Q: The target is a BAG domain-containing protein from Perkinsus, possibly just one domain of it: MSALSQETCGALEELDRQLADIEAEVRQVEGELDSGCLTPERAQHVLAQVEARLDKLQFRGIDEIETGNLHSGKETAKYARKELVRRAEQLSQKIESIFRHLHAAA

The starting binder is a nanobody: QVQLAESGGGLVQAGGSLRLSCAASGRPSSIKAMGWFRQAPGKERDFVAGIRWSRGRIYYADSVKGRFTITRDNYKNTLYLQMDSLKPEDTAVYYCKGRYKDLETGIWFSVWGQGTLVTVSS

Predicted complex (target, then binder):
Amino acid sequence: MSALSQETCGALEELDRQLADIEAEVRQVEGELDSGCLTPERAQHVLAQVEARLDKLQFRGIDEIETGNLHSGKETAKYARKELVRRAEQLSQKIESIFRHLHAAA
Amino acid sequence: QVQLAESGGGLVQAGGSLRLSCAASGRPSSIKAMGWFRQAPGKERDFVAGIRWSRGRIYYADSVKGRFTITRDNYKNTLYLQMDSLKPEDTAVYYCKGRYKDLETGIWFSVWGQGTLVTVSS
Repeated sequence: MSALSQETCGALEELDRQLADIEAEVRQVEGELDSGCLTPERAQHVLAQVEARLDKLQFRGIDEIETGNLHSGKETAKYARKELVRRAEQLSQKIESIFRHLHAAA
Repeated sequence: QVQLAESGGGLVQAGGSLRLSCAASGRPSSIKAMGWFRQAPGKERDFVAGIRWSRGRIYYADSVKGRFTITRDNYKNTLYLQMDSLKPEDTAVYYCKGRYKDLETGIWFSVWGQGTLVTVSS
């Protein structure tokens, strides 16, 4: 009923906040690399930690959200989960690209 | 569709070892990550260990770090979990999980195995 839907929506909102934090950190690393304020070695260290947080968010968080058993708010929850999946995969690919550029520059 | 099959579970004395296997089969897909979860009776399914395919980054739950080792064999398309220094608290059904991208549709999906029971007696 509404208790299960509220619990699922709350979990999705928390995952959204965590993902947004990771997205912001990646943008900051990109900016610091572009401006020369961050060495490639330091950037690789920071990005490895960021990647680990994203991997855990995907594998242990987003993937485990179940929306098929909801009676109310099911379509909204399915859309929200789908968008989290899309954003997380895009961010994962961006991190991969940054790693690739850092290794090529080394 | 990818299918996962676990094996290697059983009964073992505390302090003993087991090696779990997870064989992947089915149609071609791009793998992103694989890992192990476990579910003790009356508890939620907990993460145990995982491996990111790109760069081979390995993750362990704190409770198993130093005792369990995750490895892969790309030739056999198989994921392993070597479990050493087993404790009664490790008793659970162990599940293999994979994250994949369907090469034709570009859609990401996850697959679970059927599970294999590990019982650690004191």

Where do they meet?

A: On a mostly helical target surface, where Phe59 lies among acidic residues such as Glu51, Asp55, Asp63, Glu89 and Glu96, with Arg81 nearby. The complexes are modeled, so structures and outcomes alike are computed, not measured. Numbering is sequential along each chain, without an antibody scheme. Each replacement is made in the template, the best binder so far.

Q: What does W53L do? This CDR2 tryptophan has no lasting contact with the target.

A: Computed binding goes down, and no reliable pose emerges. The contacts don't explain why, though tryptophan may support the loop's shape.

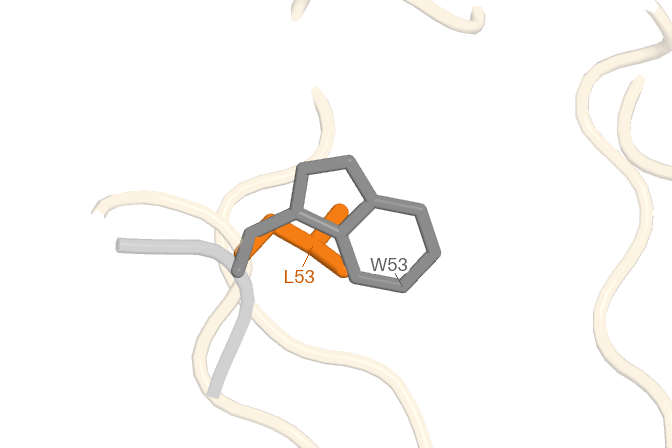
W53L, with no target residue near enough to draw; close-ups show old side chains in gray, new ones in orange and target residues in blue. These views use one predicted model apiece and draw its polar contacts as dashes; the description keeps to bonds found in a majority of the models.

Q: Next door, Ser54 hydrogen-bonds to the target's Glu96. What about S54G?

A: Predicted affinity decreases, and the binder's placement is uncertain. Glycine lacks the hydroxyl and may also loosen the loop.

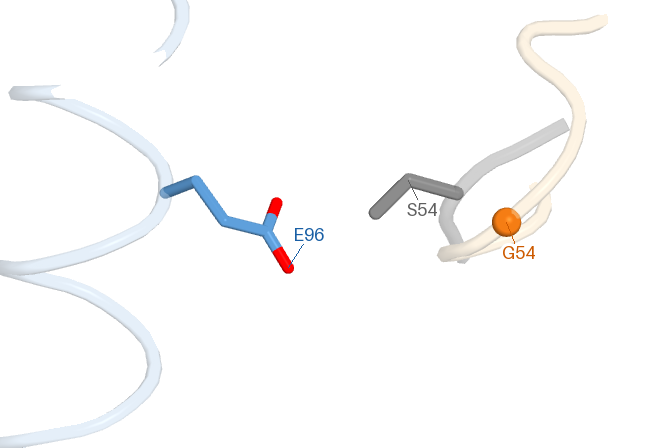
S54G beside target Glu96.

Q: Arg55 in CDR2 forms salt bridges with target Glu51 and Glu96 and rests against Phe99. How does R55S fare?

A: Computed binding goes down sharply, with no dependable pose. Serine is probably too short to span those glutamates, and it has no charge to attract them.

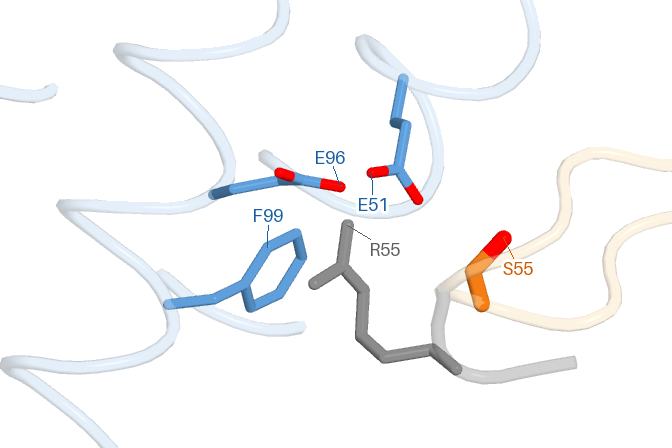
R55S with target Glu51, Glu96 and Phe99.

Q: And R55N, putting an amide in place of those salt bridges?

A: Predicted affinity decreases, again without a settled pose. Asparagine can donate hydrogen bonds, but apparently cannot stand in for a long, positive side chain.

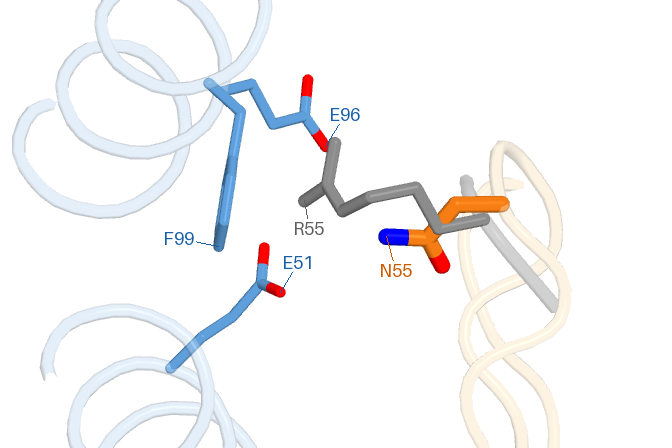
R55N with target Glu51, Glu96 and Phe99.

Q: Arg52, also in CDR2, pairs with target Glu51 and Asp55 and hydrogen-bonds to Ser92. What happens with R52W?

A: Computed binding goes down, and the model cannot place the binder reliably. A bulky, neutral ring likely fits poorly among these acids.

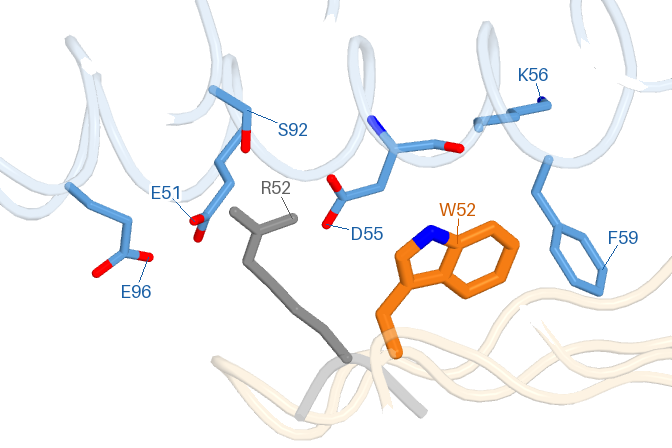
R52W among target residues including Glu51, Asp55 and Ser92.

Q: Lys32 in CDR1 makes no consistent target contact. What does K32T give?

A: Predicted affinity increases, and this design becomes the template. Thr32 only grazes target Glu89. The binder's framework Phe37 moves from target Phe59 to Asp63, and other contacts shift too, but none clearly explains the gain.

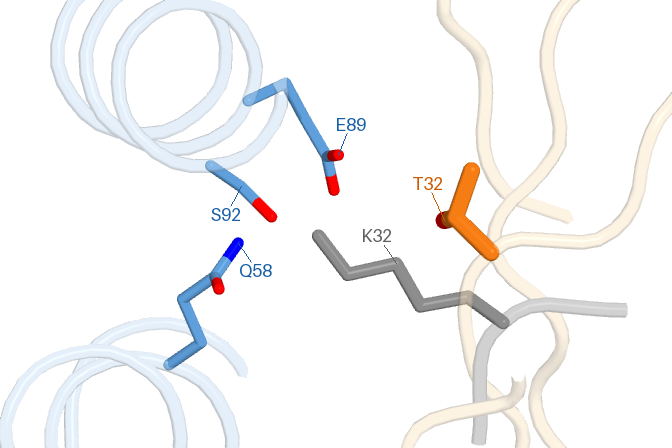
K32T near target Gln58, Glu89 and Ser92.

Q: What about R52K, at the arginine that touches target Glu51, Asp55 and Ser92?

A: Computed binding goes up greatly, so Lys52 joins Thr32 in the template. It keeps the Asp55 salt bridge and the Ser92 hydrogen bond, and adds contacts with target Gln58 and Phe59. Meanwhile the binder's Arg57 gains salt bridges to Glu51 and Asp55. The slimmer lysine may preserve the charge while making room for that arginine.

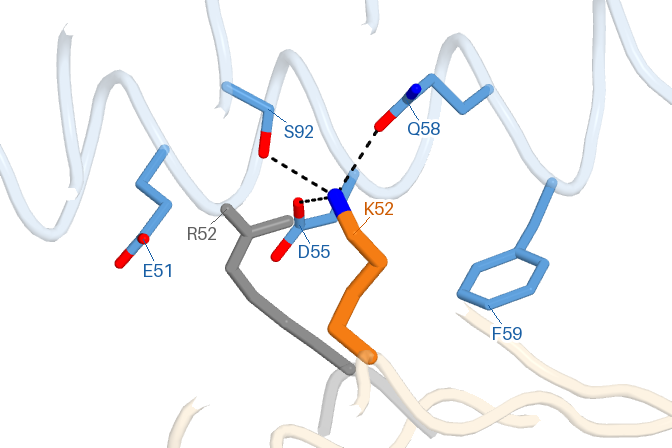
R52K with target Glu51, Asp55, Gln58, Phe59 and Ser92.

Q: Gly50 in CDR2 just brushes target Phe59. How does G50V do?

A: There is a large decrease in predicted affinity, and no trustworthy pose. Valine's branched side chain probably takes up space that the target's ring needs.

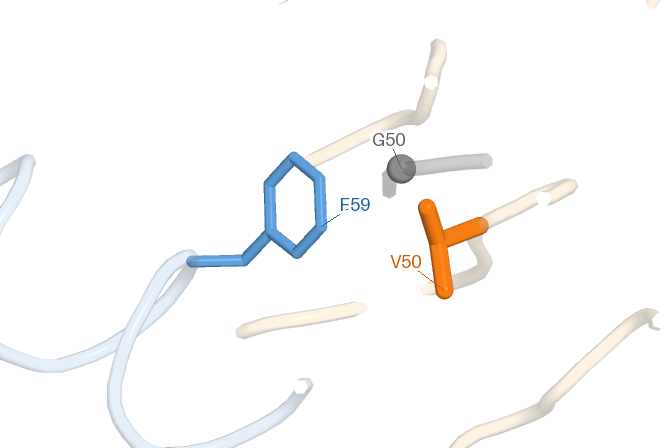
G50V beside target Phe59.

Q: What does R55V do to the arginine lying between target Glu51, Glu96 and Phe99?

A: Computed binding goes down steeply, leaving the pose unresolved. Valine is hydrophobic, but presumably too short to exploit Phe99, and it offers the glutamates nothing.

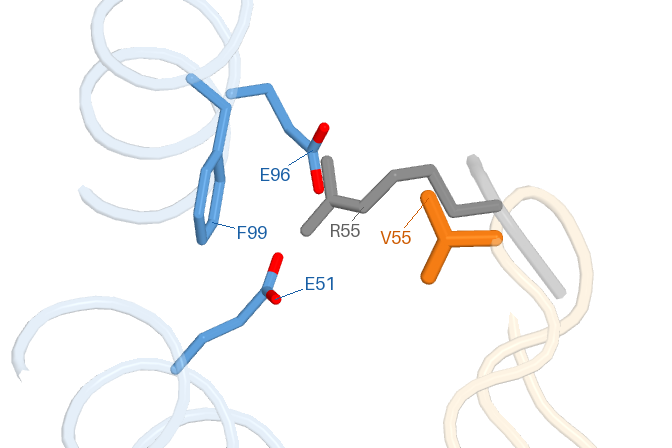
R55V with target Glu51, Glu96 and Phe99.

Q: In the current template, Thr32 hydrogen-bonds to target Glu89. What about T32S?

A: Predicted affinity is essentially unchanged, and threonine stays. Serine makes the same hydrogen bond, which suggests that the methyl group contributes little.

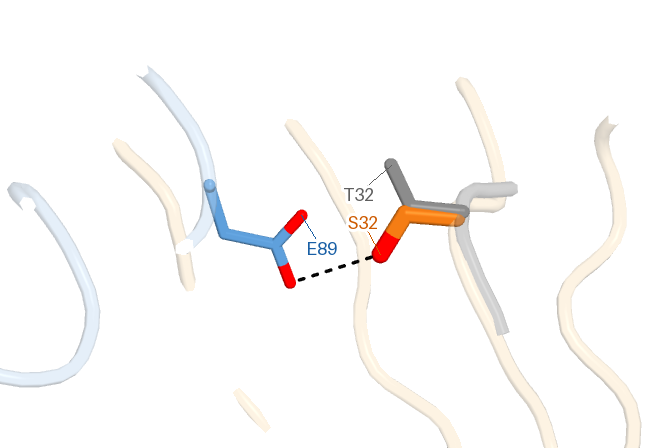
T32S beside target Glu89.

Q: Arg57 in CDR2 now forms salt bridges with target Glu51, Asp55 and Glu96. What happens with R57Y?

A: Computed binding goes down by a wide margin. The pose shifts, with tyrosine lying against target Ala48, Glu51 and Ala52 and hydrogen-bonding to the Ala48 backbone. The binder's Thr32 also loses its bond to Glu89. The new packing seems a poor trade for charge pairing.

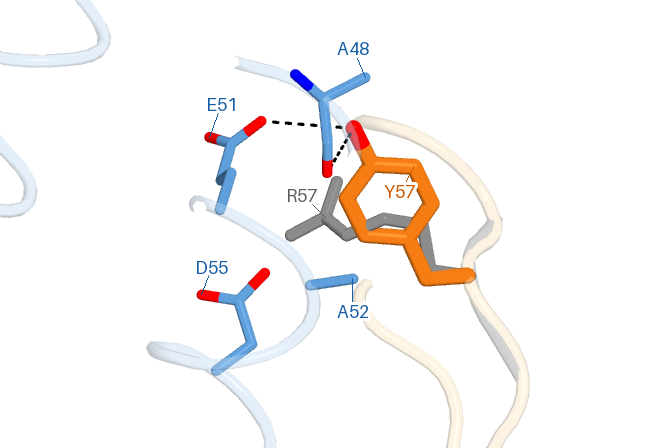
R57Y with target Ala48, Glu51, Ala52 and Asp55, the old binder laid onto the new pose.

Q: And R55H, putting a ring where arginine meets target Glu51, Glu96 and Phe99?

A: Predicted affinity decreases strongly. Histidine touches Glu51 and hydrogen-bonds to target Asp55, but the salt bridges and the Phe99 contact are gone. Shorter and mostly neutral, it seems to lack reach and charge, as serine, asparagine and valine do.

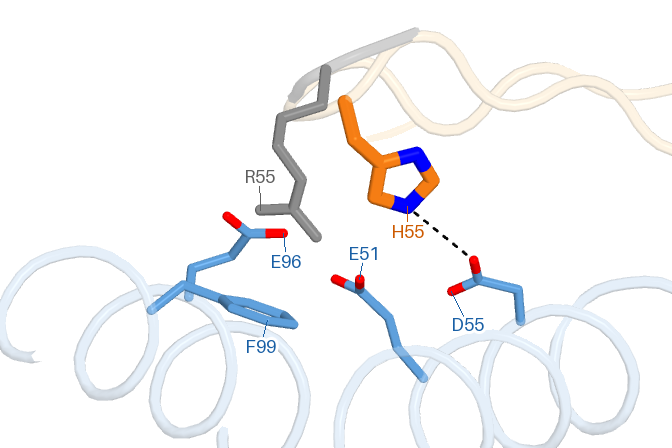
R55H with target Glu51, Asp55, Glu96 and Phe99.

Q: Ser110 in CDR3 has no stable target contact in this template. What does S110D do?

A: Computed binding goes up, and Asp110 enters the template. It forms a salt bridge with target Arg81, which likely outweighs sitting near the like-charged Asp63. Elsewhere, the binder's Arg45 reaches target Glu66, and Lys52 trades its polar bonds with Asp55, Gln58 and Ser92 for a salt bridge with Glu89. These shifts may also contribute.

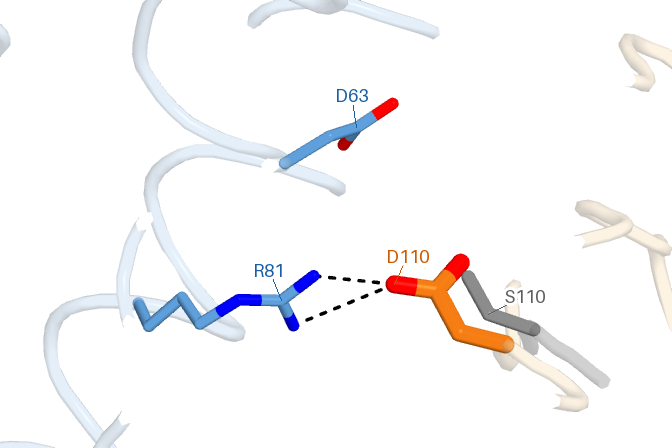
S110D with target Asp63 and Arg81.

Q: Trp108 in CDR3 lies against target Arg86, Glu89, Gln90 and Gln93. How does W108Y compare?

A: Predicted affinity holds about level, so tryptophan remains. Tyrosine keeps the Glu89 contact and hydrogen-bonds to Gln93, perhaps making up for its smaller surface.

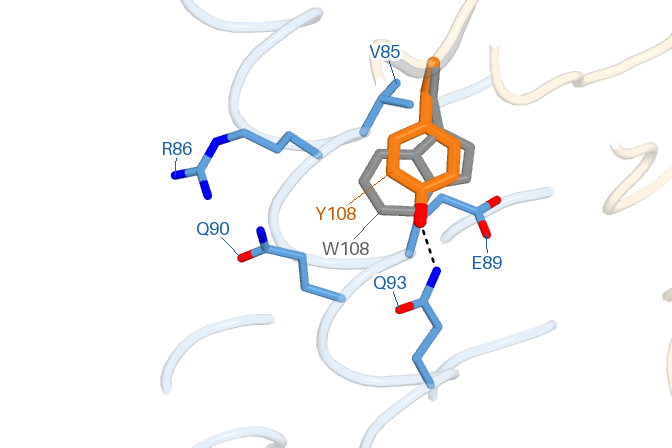
W108Y with target Val85, Arg86, Glu89, Gln90 and Gln93.

Q: Arg99 in CDR3 pairs with target Asp63 and Glu89, hydrogen-bonds to Gln58, touches Val85 and sits near Arg81. What about R99V?

A: Computed binding goes down heavily, and no convincing pose is found. Any relief of repulsion from Arg81 is probably small beside the loss of the salt bridges and hydrogen bond.

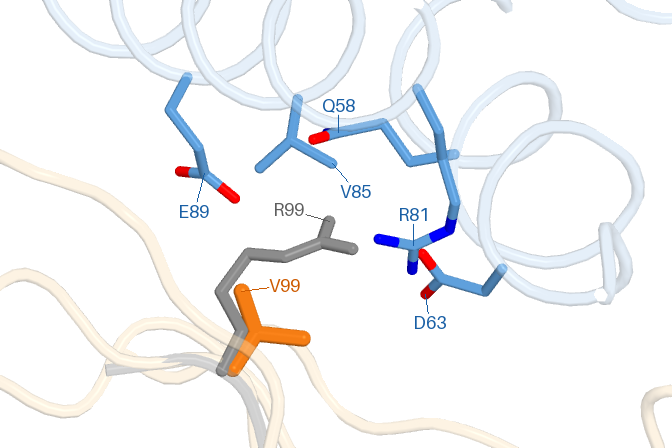
R99V laid onto the template's pose, with target Gln58, Asp63, Arg81, Val85 and Glu89.

Q: Asp110 pairs with target Arg81 while lying close to Asp63. What does D110W give?

A: A large decrease in predicted affinity. Tryptophan contacts target Ile62, Asp63, Arg81 and Val85, but the salt bridge is gone. The binder's Lys52 returns to its earlier partners, while Arg45 loses target Glu66 and Arg99 loses Gln58. Charge pairing appears to suit this spot better than bulk.

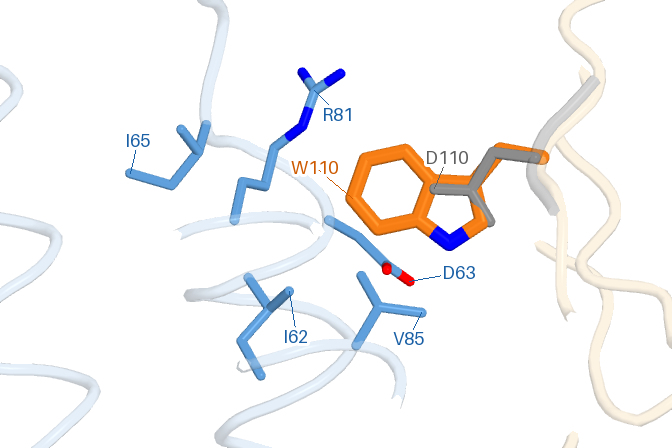
D110W with target Ile62, Asp63, Ile65, Arg81 and Val85.

Q: What does S54N do at the serine that hydrogen-bonds to target Glu96?

A: Computed binding barely moves, and serine is kept. Asparagine preserves the bond, which glycine cannot make, so a small hydrogen-bond donor seems to be what counts.

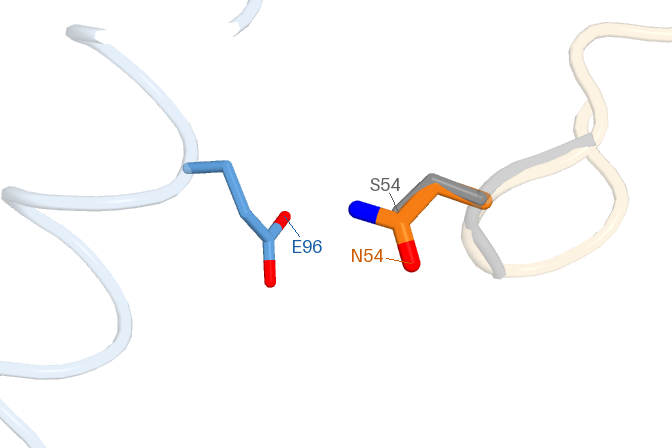
S54N beside target Glu96.

Q: Which design is best overall?

A: The one carrying K32T/R52K/S110D. Its predicted affinity increases greatly over the start, and its interface is modeled with confidence.

Its sequence is: QVQLAESGGGLVQAGGSLRLSCAASGRPSSITAMGWFRQAPGKERDFVAGIKWSRGRIYYADSVKGRFTITRDNYKNTLYLQMDSLKPEDTAVYYCKGRYKDLETGIWFDVWGQGTLVTVSS

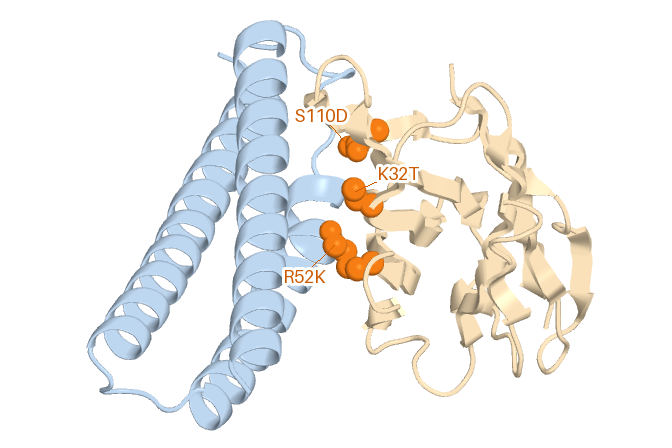
The whole final complex, with the target pale blue, the binder pale orange and the side chains that differ from the start as orange spheres.

Q: What does this target want from a binder?

A: The predictions favor long, positive side chains facing its acids. That means arginine at binder position 55 for target Glu51 and Glu96, at 57 for Glu51 and Asp55, and at 99 for Asp63 and Glu89. At 52, lysine is clearly preferred to arginine. The target's Arg81 is best met by aspartate at 110.

Around these charges, they favor a small hydroxyl side chain at binder position 32, serine or asparagine at 54, and tryptophan or tyrosine at 108. The binder's Ala33, Phe47 and Tyr59 pack around target Phe59, though none is varied here.

They argue against swapping the charged anchors for neutral residues, even large aromatics that make new contacts. They also disfavor adding bulk at binder Gly50, removing the donor at 54, and replacing Trp53 with leucine, despite its lack of steady contact with the target.